Nanobody binding to a ribosomal-protein-alanine N-acetyltransferase

A single arginine stands out in the site examined here, a patch of loops and strands on a Bacteroidota ribosomal-protein-alanine N-acetyltransferase that also offers acidic and hydrophobic side chains. All structures and outcomes below are computed, and none is measured.

Target: MNLPPYDKFPEIDSETIILREIQDDDIKDVVEISFYDAMPALTVENAKEMQDRINLDYQNGSSIHWGIANKQTNQIMGTLGYYRGFDHGIGELGCVLKSEFYGKGFMTTAMKLAAEFGINYMVLQK

Starting nanobody: QVQLQESGGGLVQAGGSLRLSCAASGSTSGIDSMGWYRQAPGKQREFVAISHRGELYYAGSVKGRFTISRDNAKNTVYLQMNSLEPEDTAVYYCNVIRRNFMYWGQGTQVTVSA

Predicted starting complex, target first:
């Protein structure tokens, strides 16, 4: 398997979205969709702490987490990633969109892109 | 997939009470967090109360006045709102986290008149 961390964070494109690294200046815009270990963020500071934990998990090879951004505006619409390690070649996906972006196919597209990355680049079994 | 159905909003005079309900249906096994957020006009959505794996959390502005409870058999979360103030006027949203997915309800309007 080819597991995180990588030399360069892998960005993944489609016609409508880009899966990219979440930056510090994105945090204020993702508070309502930030959670860690099924606990939602209660404040901006809490969302920053959760993102720091997620970044540490990436560096430890136990997760990879993308922002789902609009390709033209670079605005974060949601988040998606693999959680809780890759034991036995299994990746566990999770995804959330801001409620204003529901019903437009963004989650389906993002999940397909991440699943292809997991199978083809990470060489996950599932 | 989890579907959320909120109810119990409405108009109430200051000092009054309301009880909100949010029933989760669909793929509901393993729901870890259920709770409530609110959004007043022109403001950002803010945390109100959360039940996470049996632990209860409240925003400081509602502590002692609001009580969150959860019926796990019905996958339903309730918010009992007492001693309501005009500042509590907002759209109240149900929030659920199941495993690695987060879901939002459509919201229910609560209006507290002076």

Numbering runs sequentially along each chain and follows no antibody scheme. Every mutation is in the binder, and each trial is compared with the incumbent, the best design so far.

Trial 1. I50→T + F101→W alters a CDR2 residue resting on target P40 and a CDR3 residue lying against target G94, C95 and M111. For this variant, binding probably improves, and it becomes the incumbent. T50 touches target M39 as well as P40. W101 keeps the phenylalanine's contacts and adds packing and a backbone hydrogen bond at target L93. The larger indole, with its NH donor, plausibly suits this strand, although the credit cannot be divided.

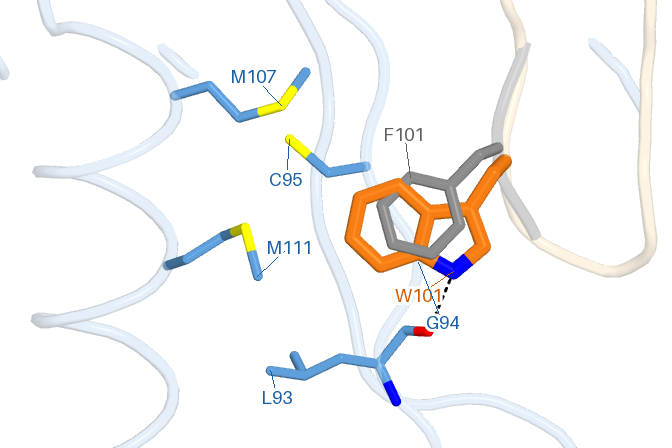
F101→W beside target L93, G94, C95 and M111, with the old side chain gray, the new one orange and target residues blue. These views use one predicted model apiece and draw its polar contacts as dashes; the description keeps to bonds found in a majority of the models.

Trial 2. In S33→Y + N100→Q, the CDR1 serine being replaced hydrogen-bonds to the backbone of target A38. The CDR3 asparagine packs against target Y83 and E92, hydrogen-bonds to R84 and E92, and pairs backbone to backbone with C95. The variant shows greatly reduced predicted binding and cannot be placed reliably. Both side chains grow, so crowding is possible.

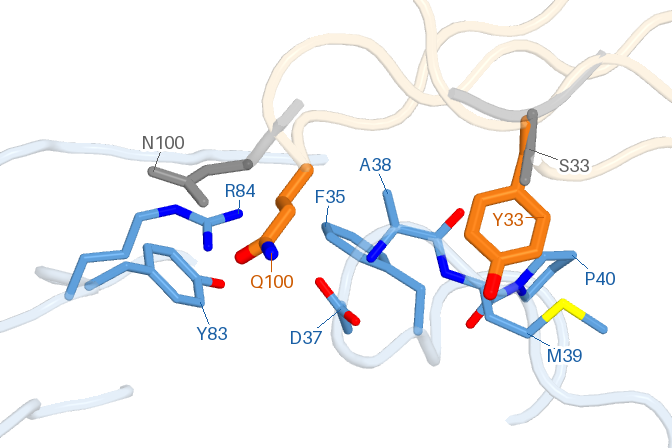
S33→Y + N100→Q laid onto the earlier pose, near target A38, Y83 and R84.

Trial 3. Y57→H + N100→H changes the same asparagine and a CDR2 tyrosine that covers target M39 and L42. My guess from the model is that the pair strengthens binding, and both mutations are kept. H57 touches only target M39. H100 packs against target Y83, R84 and E92, giving up the side-chain hydrogen bonds but preserving the backbone pairing with C95. These contacts do not explain the gain.

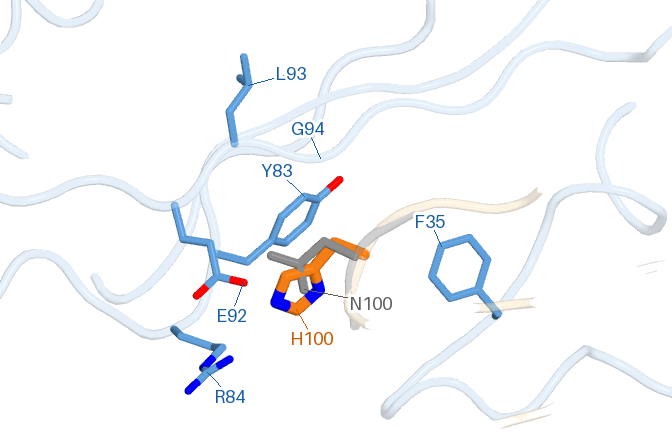
N100→H among target Y83, R84 and E92.

Trial 4. R53→S + R99→H replaces two arginines: R53 in CDR2 forms a salt bridge with target D37, and R99 in CDR3 forms one with target E92 while lying near the like-charged R84. The pair likely disfavors complex formation strongly. S53 has no lasting contact, and H99 only grazes target F35 and A38. Losing both bridges is the probable cause.

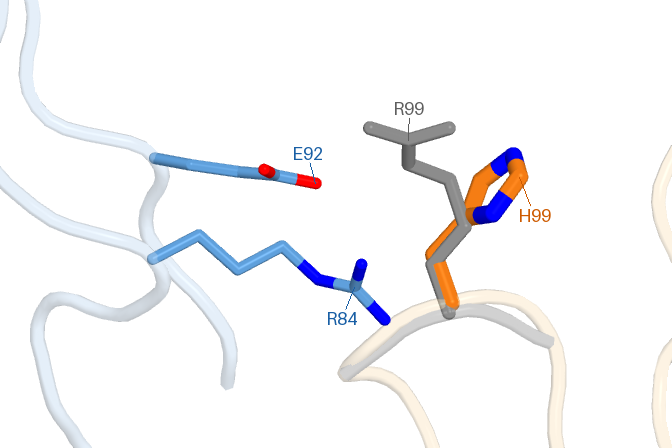
R99→H near target R84 and E92.

Trial 5. R99→S + Y103→R exchanges the arginine bridging to target E92 and a CDR3 tyrosine that only brushes target Y102. For predicted binding, this is very harmful. Binder S99 skims target F35 and R84, and R103 stays marginal. Binder H100 and W101 also lose their hydrogen bonds to the target backbone, suggesting that the loop loosens.

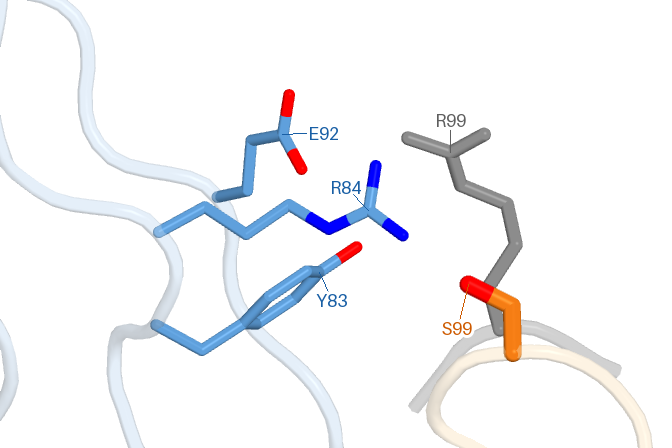
R99→S near target Y83, R84 and E92.

Trial 6. R99→Q + Y103→L revisits the same salt bridge and peripheral tyrosine. In the model, it renders the binder much less sticky toward the target. Q99 makes only glancing contacts, as does L103. Binder H100 and W101 again lose their hydrogen bonds to the strand, and W104 loses its bond to target Y102. Neutral glutamine apparently cannot stand in for the charge, though L103 may contribute.

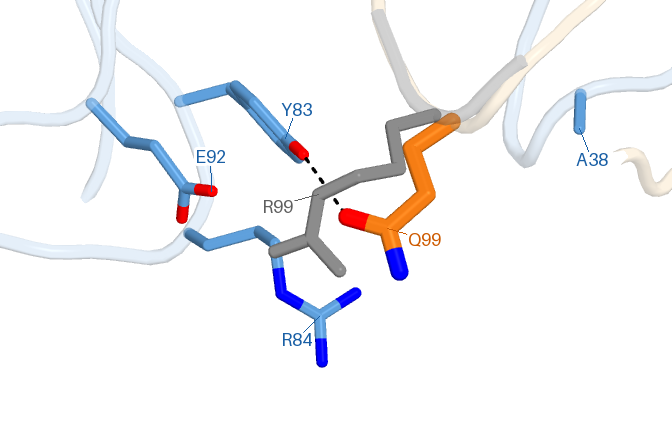
R99→Q near target A38, Y83, R84 and E92.

Trial 7. S33→A + H100→N removes the hydroxyl bonded to target A38 and swaps the histidine lying against target Y83, R84 and E92. For this variant, binding probably improves, and it becomes the incumbent, retaining T50, H57 and W101. A33 lightly touches target A38 and P40, while N100 recovers its hydrogen bonds to target R84 and E92. Those bonds may help, but the net change since trial 1 is only Y57→H + S33→A, so that pair appears beneficial in itself.

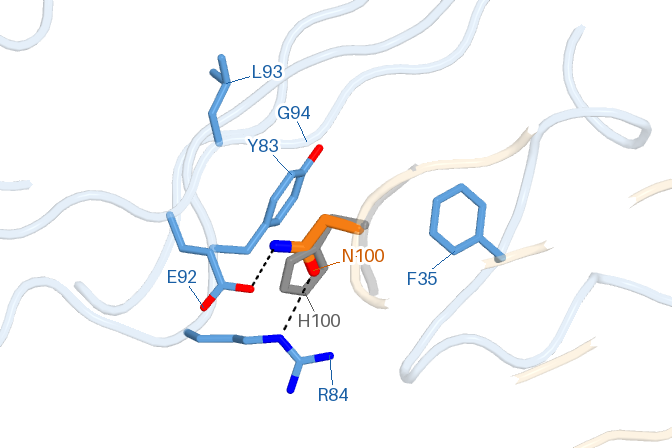
H100→N among target Y83, R84 and E92.

Trial 8. N100→V + Y103→D changes the asparagine bonded to target R84, E92 and C95, and the tyrosine at the edge of target Y102. The variant shows sharply reduced predicted binding. V100 packs against target Y83, E92 and G94 without hydrogen bonds, D103 makes no consistent contact, and binder W101 parts from target L93. A branched, nonpolar side chain may sit poorly in this polar spot.

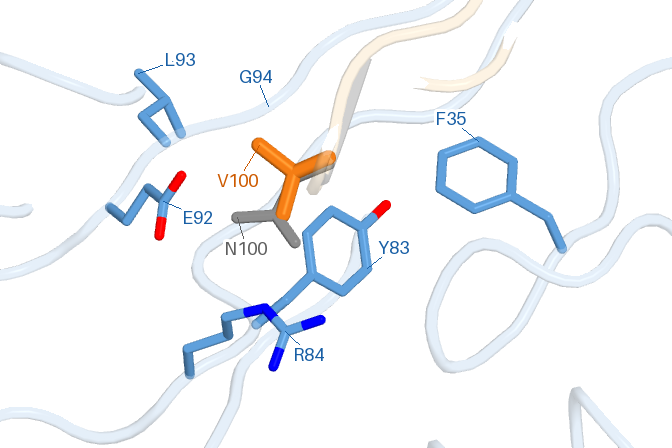
N100→V beside target Y83, E92 and G94.

Trial 9. N100→D + Y103→L alters the same hydrogen-bonding asparagine and lightly touching tyrosine. My guess is that it weakens binding greatly, and no dependable pose emerges. Aspartate has asparagine's shape but lacks its side-chain donor and might repel target E92. L103, however, also appears in the unfavorable trial 6.

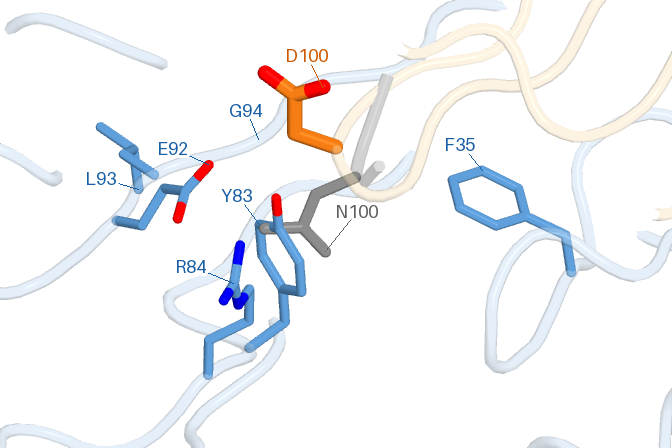
N100→D near target R84 and E92.

Trial 10. N100→F + W101→F changes the two residues hydrogen-bonded to the target strand at C95 and L93. The pair likely disfavors complex formation by a wide margin. F100 packs against target Y83, R84 and E92, and F101 against G94, C95 and M111, but neither bond to the strand survives. Packing alone seems an inadequate substitute.

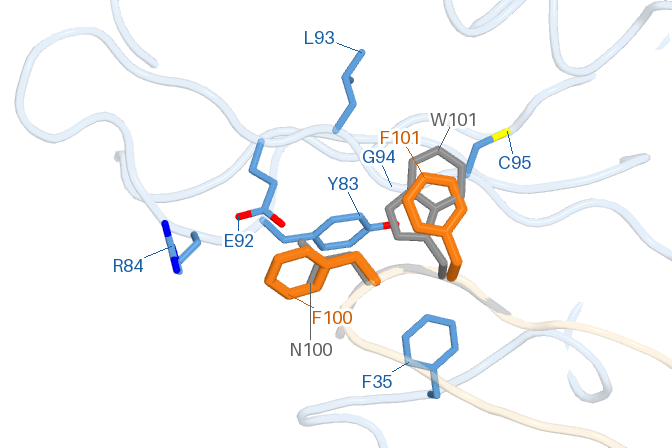
N100→F + W101→F along target Y83, R84, E92 and L93 to C95.

Trial 11. H52→G + N100→D pairs the asparagine beside target E92 with a CDR2 histidine that hydrogen-bonds to the backbone of target D37 and rests on A38 and M39. The predicted effect on binding is severely harmful, with no trustworthy placement. Glycine presumably leaves a gap against the target loop, while D100 could again repel target E92.

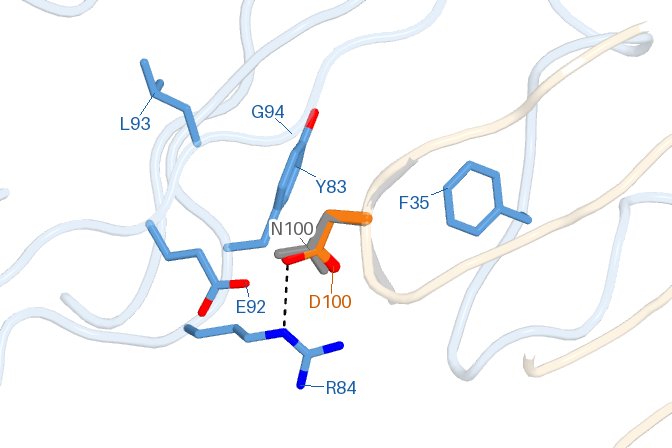
N100→D with target Y83, R84 and E92.

Trial 12. D32→N + I97→S alters a CDR1 residue touching target A38 and a CDR3 isoleucine nestled against target F35, A38 and P40. The pair is predicted to render the binder far less sticky, and its position is uncertain. Serine is probably too small and polar for this hydrophobic patch, although N32 is not tested separately.

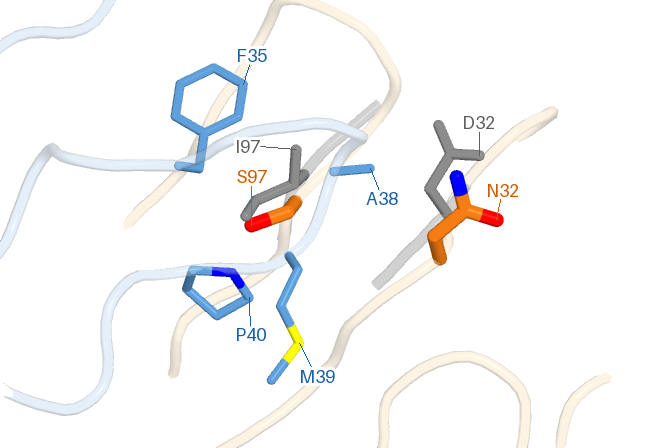
D32→N + I97→S near target F35, A38 and P40.

Trial 13. N100→W + M102→H replaces the asparagine bonded to target R84 and E92, and a CDR3 methionine packed against target I33, F35 and V96. For this variant, binding probably deteriorates greatly, and no credible complex is modelled. Tryptophan may be too bulky, and histidine too polar and rigid for the methionine's greasy surroundings.

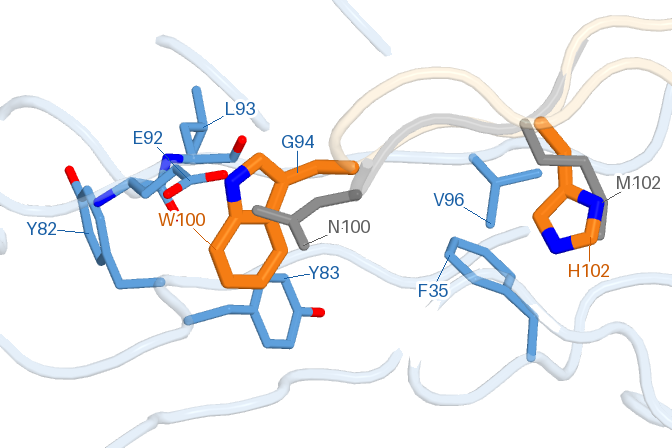
N100→W + M102→H laid onto the earlier pose, near target F35, Y83, E92 and V96.

Trial 14. D32→V + R99→N changes the aspartate on target A38 and the arginine that lies along target R84 and bridges to E92. The variant shows much weaker predicted binding and no reliable pose. Short, neutral asparagine cannot form the bridge, which fits the other replacements of R99.

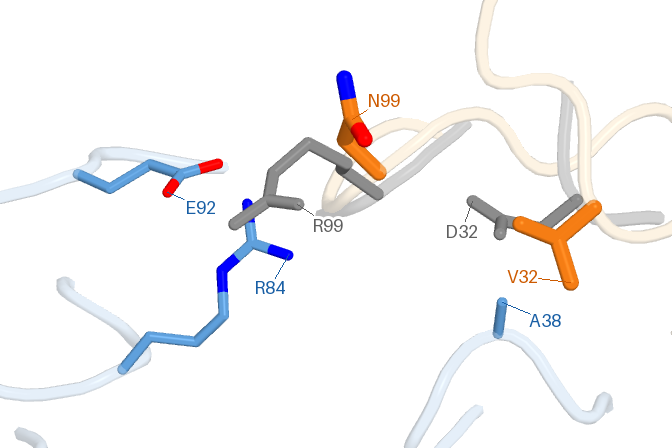
D32→V + R99→N near target A38, R84 and E92.

Trial 15. A33→F + R99→Q alters the alanine just reaching target A38 and P40, and the arginine paired with target E92. My guess is that it weakens binding considerably, and the model finds no convincing placement. Besides the missing charge, a ring at binder position 33 may crowd the target loop, as suspected in trial 2.

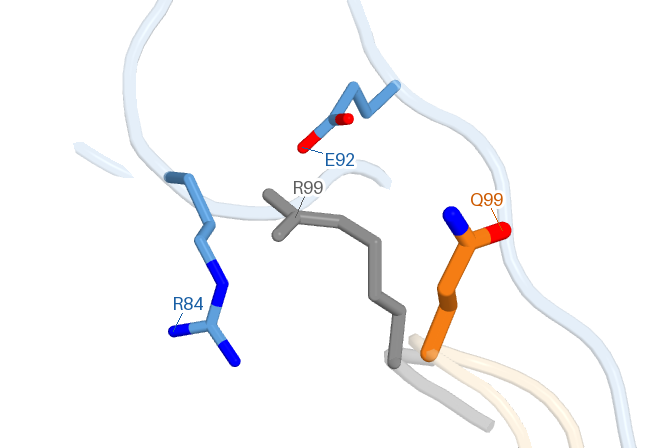
R99→Q beside target R84 and E92.

Trial 16. T50→R + N100→G replaces the threonine on target M39 and P40, and the asparagine linked to target R84, E92 and C95. The pair likely disfavors complex formation heavily, leaving the pose unresolved. Arginine would bring bulk and charge to a nonpolar contact, and glycine may leave CDR3 too flexible.

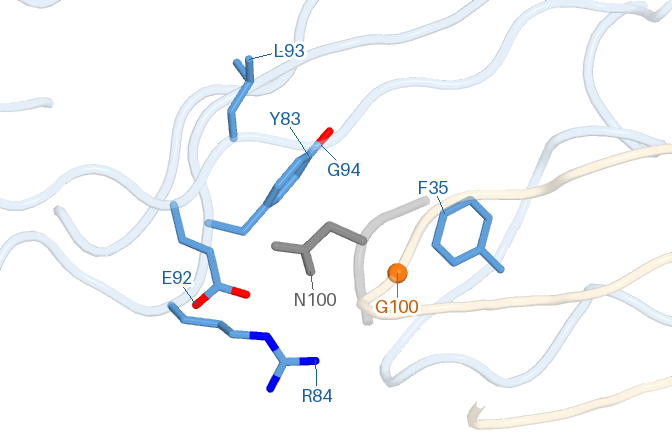
N100→G laid onto the earlier pose, near target Y83, R84 and E92.

Trial 17. Y58→M + I97→K changes a CDR2 tyrosine with no regular target contact and the isoleucine against target F35, A38 and P40. For binding, this is predicted to be very harmful, and no secure pose results. Burying a lysine in that patch is the likelier cause, though M58 could disturb the nanobody itself.

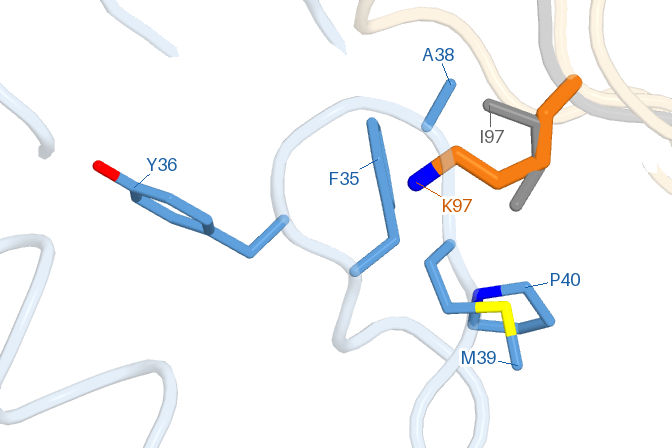
I97→K laid onto the earlier pose, near target F35, A38 and P40.

The best design is that of trial 7, carrying S33→A + I50→T + Y57→H + F101→W. Its predicted binding is far better than that of the start, with moderate confidence in the interface.

Final nanobody: QVQLQESGGGLVQAGGSLRLSCAASGSTSGIDAMGWYRQAPGKQREFVATSHRGELHYAGSVKGRFTISRDNAKNTVYLQMNSLEPEDTAVYYCNVIRRNWMYWGQGTQVTVSA

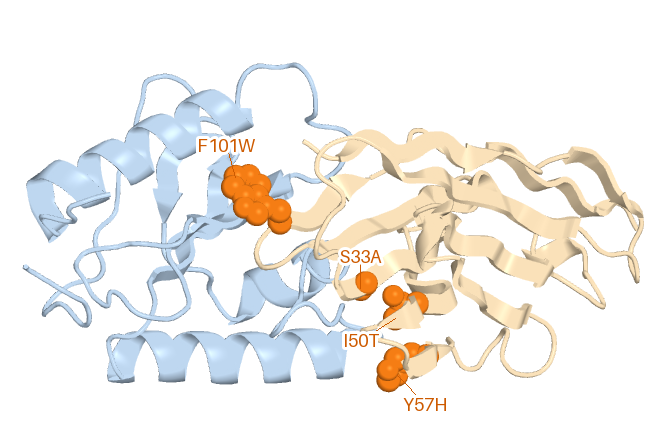
The whole final complex, with the target pale blue, the binder pale orange and the side chains that differ from the start as orange spheres.

Because mutations come in pairs, preferences at single positions remain inferences. The predictions favor a CDR3 fastened to the target strand from L93 to C95. Binder R99 supplies a long cation for target E92. Position 100 suits asparagine, or histidine, both of which keep the backbone pairing with target C95, and W101 combines packing with a hydrogen bond to target L93. On either side, binder I97 and M102 offer hydrophobic side chains to the surface around target F35.

Against the target loop from D37 to P40, the predictions favor a small residue at binder position 33, threonine at 50, histidine at 52 and 57, and R53 to pair with target D37. They argue against removing the charge at binder position 99, placing acidic, nonpolar or very large residues at 100, making 97 or 102 polar, and adding bulk at 33 or charge at 50.